Tuning a nanobody against an ABM domain-containing protein

The starting design was a 126-residue nanobody (VHH), docked mainly through CDR2 against an ABM domain-containing protein from Pseudomonadota. All structures and binding outcomes here were computed, not measured.

Target sequence: MIKTVEAFTYKLAVGTVPSAFVAANGKVNEWLKKQPGFLKRELSQLEDDSWLDIAHWKSAAEAKQAGEKFMTELSDCECMSMIDPDSNKMSHGELHLAI

Starting nanobody: EVQLVESGGGLVQAGDSLRLSCTASGRIYGGNGVAWFRQAPGKEREFVSVILRLYRKTDYADSVRGRFSISADSAKNTVYLQMNSLKPEDTAVYYCAVVRLKELSGGRPRFEILHWGQGTQVTVSS

In silico complex, binder last:
């Protein structure tokens, strides 16, 4: 079964403290753990202060279903207000190698 | 508290174009969107278009699809509604609103209105 990678890149809203952003992700993390097919999430700040937010799923269908549910179930989550919405880019891909 | 100010309305001839603007005084929370509604005399306010910037999604009422387009300029904290090929039936007060997506049932999104703008009049003469 080919696993799916869901990758977001984004910047935080002006004035957002990185540690406060990380701390605000608890609700999203608990929600993700309950989603069918969820495997793991890795949240990283890159050297240019942008963020790389990667989730791993058992299948593309499960990632897509979770994304649609996220829009309605977590629309008022505080951490989503900490992201600059115009900077957000999302991609899905097939995982071909992990070590 | 977010305040919304619409502008760009006016009197035009059928077939003309207009561009409406909706400028926000504060930040719109990431998962929320901006929508346009309109209300013709004696009718109920109806959905026109929505943009959800975080998700890069737009949608339109069937009556305006292909003629209207919605866009955003983050530097100006402004959402635009470009209205082309205007018809007398498009005559209405146009309102922008901050909206929260509540449901994607059957491909038909439902919204909760968080804040209304004050409206701008569009009149299309035949």
């Amino acid at each position: 079964m080919i696993k799916t990678v869901e990758a977001f890149t984004y910047k935080l809203a002006v004035g957002t403290v990185p540690s406060a952003f990380v701390a605000a992700n608890g609700k999203v993390n608990e929600w993700l753990k309950k989603q069918p097919g969820f495997l793991k999430r890795e949240l990283s700040q890159l050297e240019d202060d942008s963020w790389l937010d990667i989730a791993h799923w058992k299948s593309a269908a499960e990632a897509k279903q979770a994304g649609e549910k996220f829009m309605t179930e977590l629309s008022d989550c505080e951490c989503m207000s900490m992201i600059d919405p115009d900077s957000n880019k999302m991609s899905h891909g097939e995982l071909h190698l992990a070590i | 508290e977010v305040q919304l100010v619409e502008s760009g309305g006016g009197l035009v001839q059928a077939g003309d174009s207009l561009r409406l603007s909706c400028t926000a005084s504060g930040r719109i929370y990431g998962g929320n969107g901006v929508a346009w509604f309109r209300q013709a005399p004696g009718k109920e306010r109806e959905f026109v278009s929505v943009i959800l910037r975080l998700y890069r999604k737009t949608d339109y009422a069937d009556s305006v699809r292909g003629r209207f387009s919605i866009s955003a300029d983050s530097a100006k904290n402004t959402v635009y509604l470009q209205m082309n090929s205007l018809k007398p039936e498009d005559t209405a007060v146009y309102y922008c609103a901050v909206v929260r997506l509540k449901e994607l049932s059957g491909g038909r999104p439902r919204f909760e209105i968080l804040h209304w703008g004050q409206g701008t009049q569009v009149t299309v003469s035949s």

Numbering runs sequentially along each chain, not by an antibody scheme. In CDR2, Arg53 formed a salt bridge with target Asp86, Leu54 lay against target Pro85 and Asn88, and Arg56 hydrogen-bonded to the target backbone at Asp86 and Asn88. Binder Tyr55 and Lys57 both rested on the target's helical Met71. Around them, CDR1 Tyr29 touched target Ser81, CDR3 Leu101 touched target Thr72, and framework Ser74 hydrogen-bonded to target Asp86. Every substitution below was in the nanobody, made on the best design so far.

1. The Tyr29→Ser + Leu54→Phe variant was predicted to be a stronger binder than the starting design. Phe54 kept leucine's contacts and also reached target Phe8, Met80 and Ile83, a hydrophobic patch that plausibly suited the larger ring. Ser29 stayed against target Ser81, touched Asp76 and hydrogen-bonded to the Ser75 backbone. Binder Gly31 and Tyr55 gained hydrogen bonds to target Ser75 too. Both substitutions were carried forward, with their separate contributions unknown.

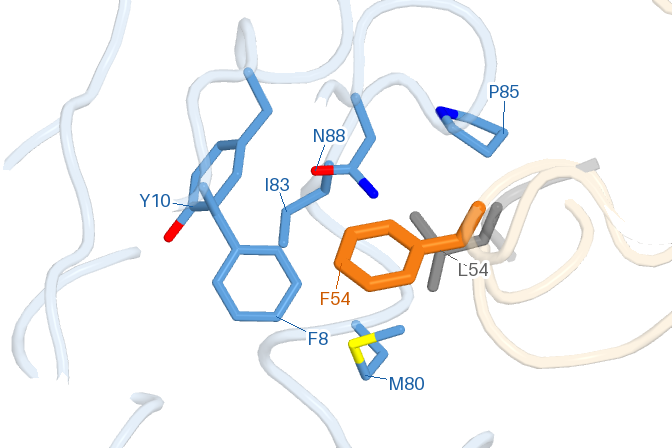
Leu54→Phe near target Phe8, Met80, Ile83 and Pro85, with the old side chain gray, the new one orange and target residues blue. These views use one predicted model apiece and draw its polar contacts as dashes; the text goes by what most predictions agree on, which may be fewer bonds.

2. Relative to the best design so far, Tyr55→Phe + Arg100→Lys seemed to disfavor complex formation in the model. Phe55 still lay on target Phe70 and Met71 but, lacking a hydroxyl, lost the hydrogen bond to Ser75. Lys100 preserved arginine's salt bridge to target Asp76. Binder Gly31 also lost its bond to target Ser75, so weaker polar anchoring there may have contributed. The pair was dropped.

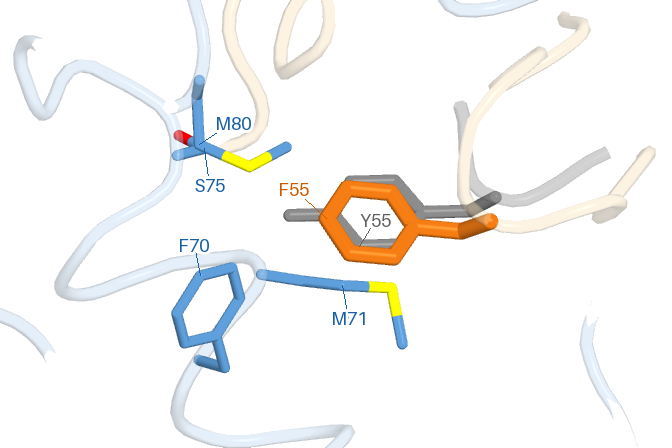
Tyr55→Phe beside target Phe70, Met71, Ser75 and Met80.

3. The Asn32→Gln + Arg56→Gly variant probably bound worse, going by the prediction. The longer Gln32 made a hydrogen bond to target Asp76, which asparagine had only grazed. Gly56, however, gave up arginine's bonds to the target backbone at Asp86 and Asn88. That loss, or glycine's extra flexibility, may have outweighed the new bond.

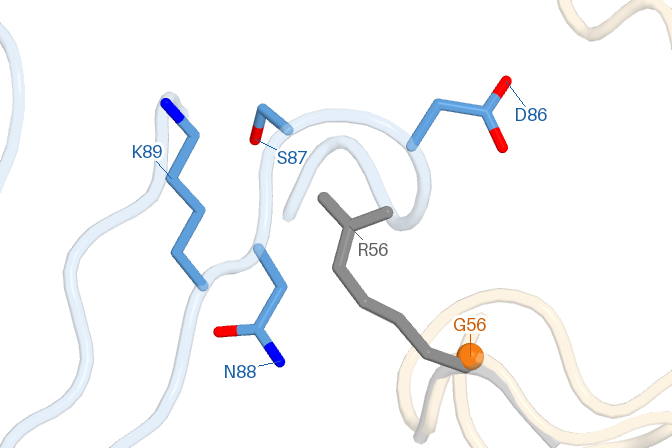
Arg56→Gly beside target Asp86, Ser87, Asn88 and Lys89.

4. For the Gly31→Tyr + Glu103→Ile variant, predicted affinity declined sharply. Gly31 had been close enough to target Ser75 to bond through its backbone, whereas Glu103 had only brushed target Thr72. The variant could not be placed reliably on the target, so its contacts were unknown. A bulky ring at such a close approach was the likelier culprit.

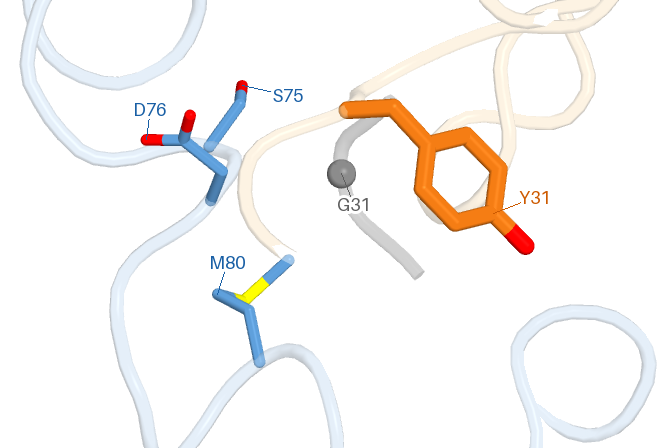
Gly31→Tyr, overlaid on the earlier design's pose, near target Ser75, Asp76 and Met80.

5. The Asn32→Phe + Arg100→Lys variant showed better predicted binding. Phe32 settled against target Ser75 and Asp76, covering a loop that asparagine had hardly reached, while Lys100 kept the Asp76 salt bridge and packed against that residue. Binder Ser29 and Gly31 lost their hydrogen bonds to target Ser75, but the added packing apparently compensated. Both substitutions were kept. Lys100 had now appeared in a loss and a gain, which hinted that its partner substitution mattered more.

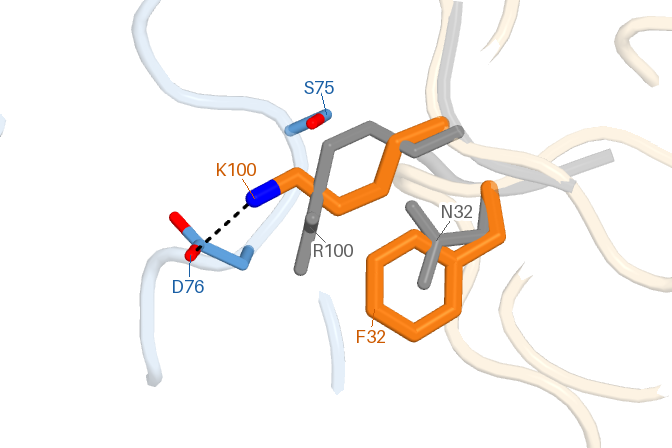
Asn32→Phe + Arg100→Lys beside target Ser75 and Asp76.

6. With Leu101→Arg + Lys102→Gly, the modelled interaction lost strength against the best design so far. Leu101 had lain across target Met71 and Thr72. Arginine kept Met71 and found a salt bridge to target Glu68, but let go of Thr72, and binder Phe32 slipped off target Ser75. Position 102 was marginal before and after. An exposed salt bridge competes with water and may not have repaid the lost packing.

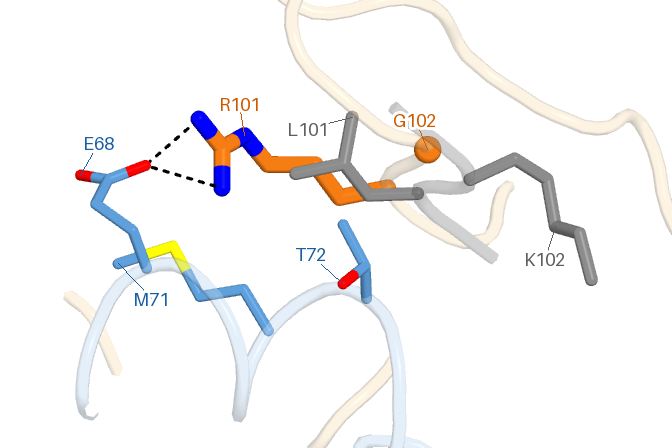
Leu101→Arg + Lys102→Gly near target Glu68, Met71 and Thr72.

7. The Gly31→Val variant was predicted to be a much weaker binder. Valine pressed against target Ser75 and Met80, which glycine had only skimmed, and binder Leu104 gained contact with target Met71. The added contacts did not explain the drop. Together with round 4, this lone substitution suggested that position 31 had little room for bulk, or needed a backbone shape that glycine adopts most easily.

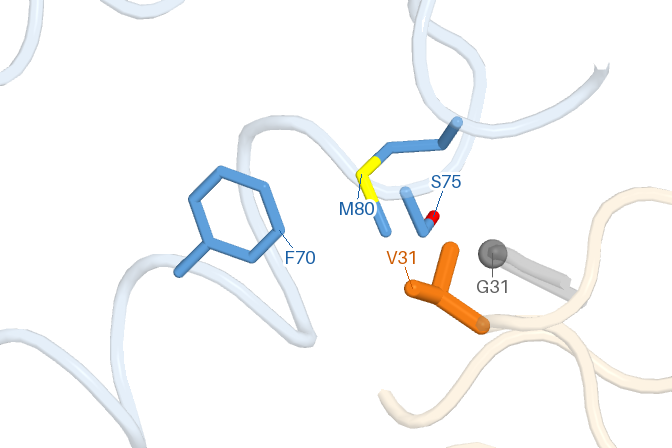
Gly31→Val near target Phe70, Ser75 and Met80.

8. Leu52→Pro + Lys102→Thr seemed to strongly disfavor the modelled complex. Position 52 lost its faint contact with target Met71, and position 102 still only grazed target Thr72, but CDR2 rearranged. Phe54 left target Pro85 and met Tyr10, Tyr55 reached target Phe8 and Gly67, Arg56 lost its bond to target Asn88, and Lys57 came off target Met71. Proline restricts the backbone and lacks an amide hydrogen, so it may have distorted the loop's base.

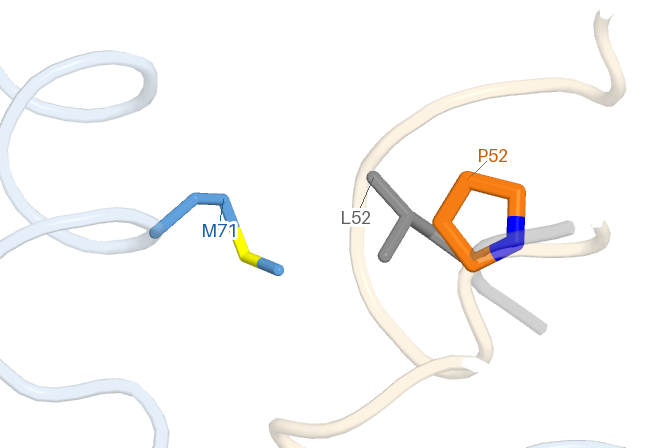
Leu52→Pro near target Met71.

9. The Ser29→Asn + Phe54→Leu variant bound far worse, according to the prediction. Asn29 touched target Ser81 just as serine had. Leu54 held on to target Met80, Ile83, Pro85 and Asn88 but fell short of Phe8, and binder Arg53 lost its salt bridge to target Asp86. This fitted a preference for an aromatic ring at 54, although Asn29 could have shared the blame.

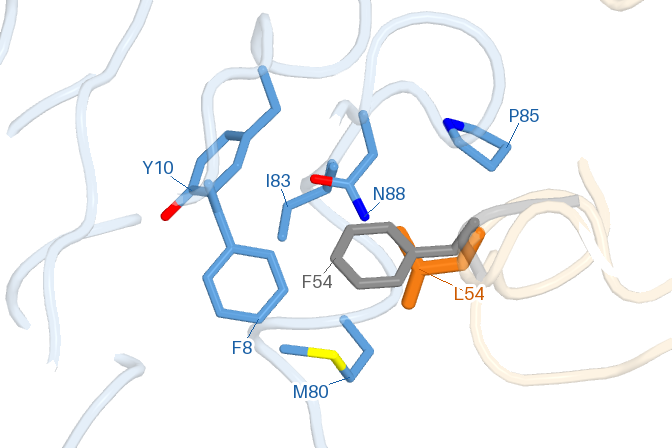
Phe54→Leu among target Phe8, Met80, Ile83, Pro85 and Asn88.

10. For Phe32→Glu + Tyr55→Leu, computed affinity fell steeply. Glu32 gave up the ring's packing on target Ser75 and Asp76 and put a negative charge near an acidic loop. Leu55 kept target Met71 but lost Phe70, and binder Lys57 also left Met71. New hydrogen bonds from binder Ser29 to target Ser75 and from binder Ser74 to target Asp84 apparently could not offset the removal of both rings.

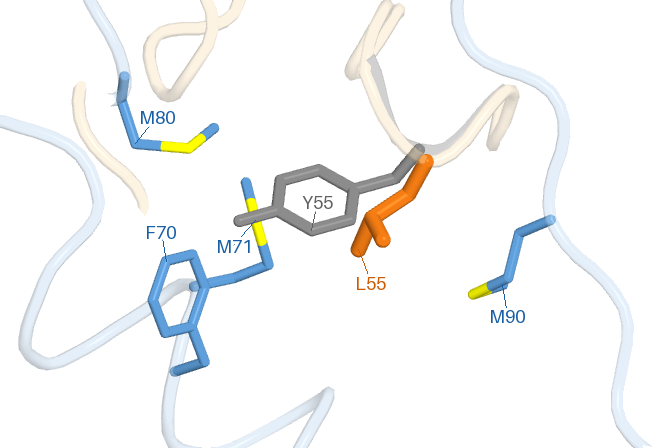
Tyr55→Leu near target Phe70, Met71, Met80 and Met90.

11. The Leu52→Val + Arg53→Lys variant showed poorer predicted binding. Lys53 retained arginine's contact with target Pro85 and its salt bridge to Asp86, while Val52 lost only a glancing contact with target Met71. Such small contact changes left the decline unexplained, though leucine may have helped support CDR2.

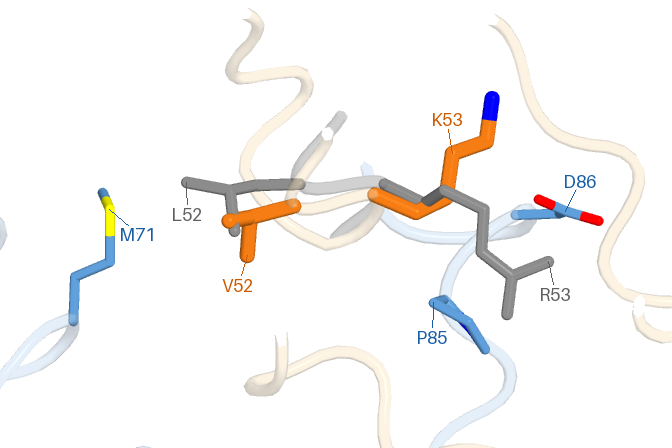
Leu52→Val + Arg53→Lys near target Met71, Pro85 and Asp86.

12. With Phe32→Leu, the modelled interaction kept about the strength of the best design so far. Leucine packed on target Asp76 but not Ser75, which regained hydrogen bonds from binder Gly31 and Tyr55. Binder Arg53 lost its salt bridge to target Asp86, so that bridge did not look indispensable. A sizeable nonpolar side chain seemed sufficient at 32, but with no gain, Phe32 stayed.

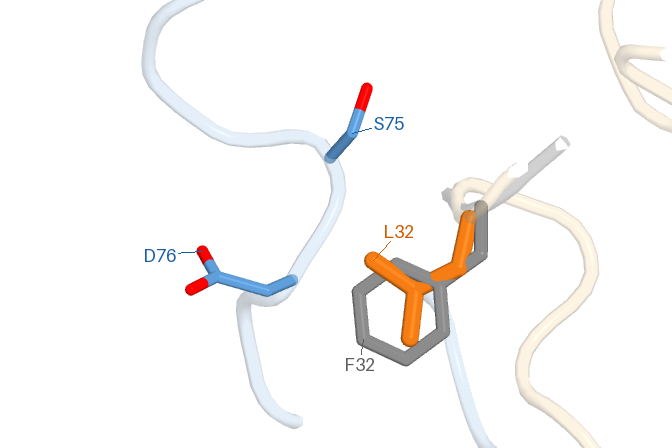
Phe32→Leu beside target Ser75 and Asp76.

13. The Phe54→Leu + Lys100→Ser variant was predicted to be a weaker binder. Leu54 lost target Phe8 and Met80, and Ser100 traded the salt bridge with target Asp76 for a hydrogen bond to Ser75. Target Asp86 lost its contacts with binder Arg53 and Ser74 and ended up near the like-charged binder Asp73. Thinner packing and poorer charge pairing could both have contributed.

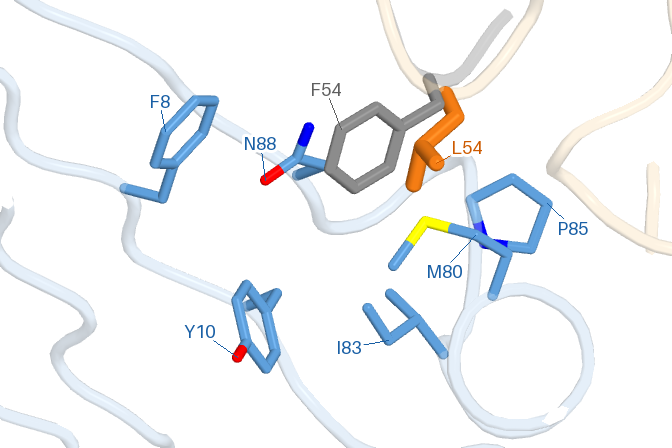
Phe54→Leu near target Phe8, Tyr10, Met80 and Ile83.

14. Gly30→Ser + Phe54→Leu appeared to disfavor the predicted complex heavily. Gly30 had made a backbone-to-backbone hydrogen bond with target Met80; Ser30 instead bonded to the target's Ile83 backbone and touched Pro85. Leu54 retained only target Asn88, binder Ser29 left target Ser81, and the Arg53 bridge to target Asp86 broke again. Serine's hydroxyl may have shifted CDR1, but its effect could not be separated from the loss of the ring.

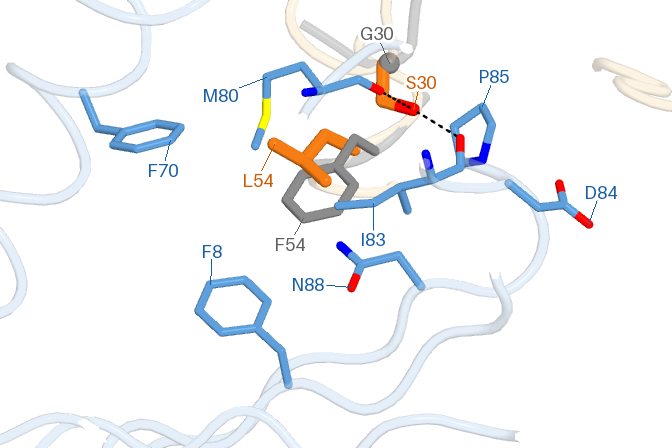
Gly30→Ser + Phe54→Leu near target Phe8, Met80, Ile83, Pro85 and Asn88.

15. The Leu104→Lys variant probably bound about equally, as modelled. Neither side chain made a lasting contact with the target, so the added positive charge found no partner, even with target Glu68 in the area. Leu104 was retained.

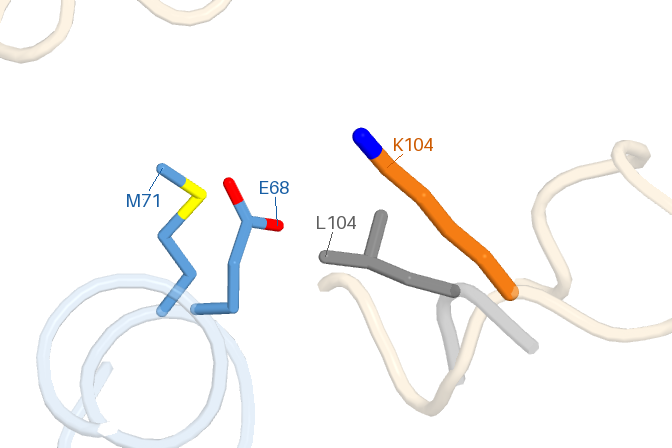
Leu104→Lys near target Glu68 and Met71.

16. For Arg27→Gln + Leu101→Tyr, predicted affinity declined. Arg27 had reached from CDR1 to touch target Ala13 and hydrogen-bond to the Ser81 backbone, and the shorter, neutral glutamine did neither. Tyr101 kept target Thr72 but lost Met71. As in round 6, leucine's replacement covered only part of its footprint on the helix, though either substitution might have caused the decline.

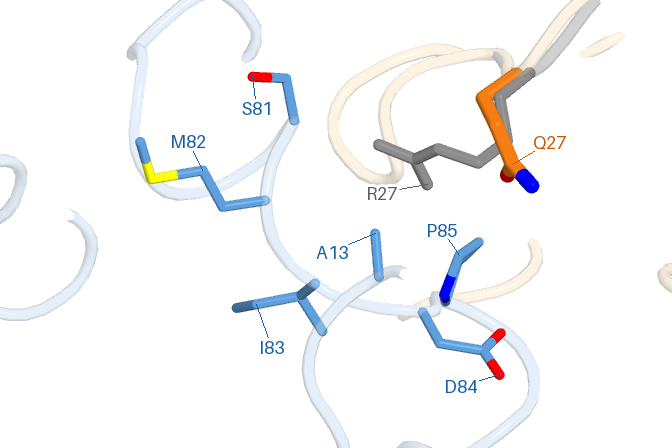
Arg27→Gln near target Ala13, Ser81 and Met82.

17. The Gly30→Ala variant showed better predicted binding. Alanine preserved the backbone hydrogen bond to target Met80 and added packing against Met80, Ile83 and Pro85, residues also contacted by binder Phe54. Its methyl group probably filled a small nonpolar gap, without the hydroxyl that Ser30 had brought in round 14. The gain belonged to this substitution alone, and it was carried forward.

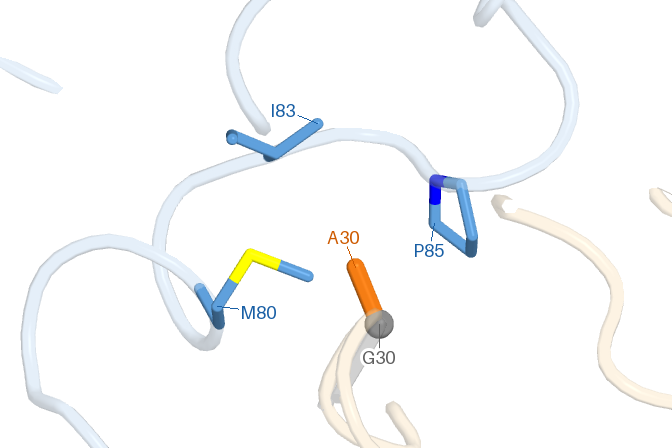
Gly30→Ala beside target Met80, Ile83 and Pro85.

18. With Glu103→Lys, the computed interaction matched the best design so far. Both side chains merely brushed target Thr72, which probably explained why reversing the charge mattered so little. Glu103 stayed.

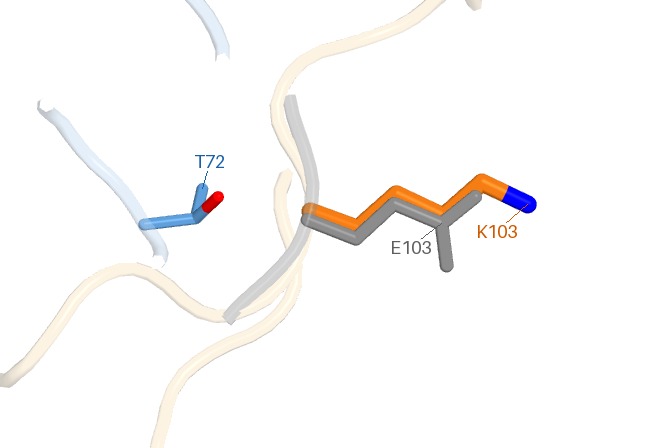
Glu103→Lys near target Thr72.

19. The Arg56→Lys + Glu103→Lys variant was predicted to be an equivalent binder. Lys56 kept the hydrogen bond to the target's Asn88 backbone but lost the one to Asp86, and Lys103 remained peripheral. Since Lys103 alone had been neutral, lysine looked like an adequate stand-in at 56. Neither substitution was adopted.

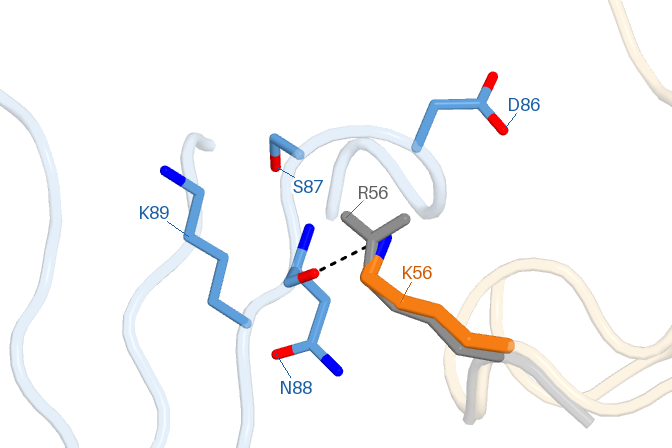
Arg56→Lys beside target Asp86, Ser87, Asn88 and Lys89.

The best design overall came from round 17 and carried Tyr29→Ser + Gly30→Ala + Asn32→Phe + Leu54→Phe + Arg100→Lys. It was predicted to bind far better than the starting nanobody, with a confidently modelled interface.

Final nanobody: EVQLVESGGGLVQAGDSLRLSCTASGRISAGFGVAWFRQAPGKEREFVSVILRFYRKTDYADSVRGRFSISADSAKNTVYLQMNSLKPEDTAVYYCAVVKLKELSGGRPRFEILHWGQGTQVTVSS

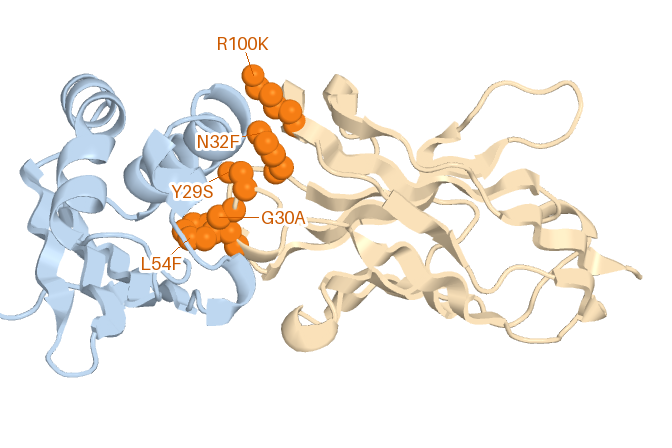
The final complex, with the target pale blue, the binder pale orange and side chains that differ from the start shown as orange spheres.

The predictions favored filling the target's hydrophobic patch at Phe8, Met80, Ile83 and Pro85, using an aromatic ring at binder position 54 and a small methyl group at 30. Every return to Leu54 fared worse, though always alongside another substitution. At the target's Ser75–Asp76 loop, they favored phenylalanine or leucine at binder 32 and a positive side chain at 100. On the helix bearing target Met71 and Thr72, binder Tyr55 and Leu101 were best left in place, with Lys57 alongside.

Around the rim, the favored designs had arginine or lysine at binder 56 for the target's Asn88 backbone, Arg53 facing target Asp86, and Arg27 and Ser29 at target Ser81. Binder positions 103 and 104 tolerated lysine without benefit.

The clearest thing the predictions argued against was bulk in place of binder Gly31. On the weaker evidence of paired substitutions, they also discouraged proline at 52, an acidic residue at 32, and giving up nonpolar packing for a new hydrogen bond or salt bridge.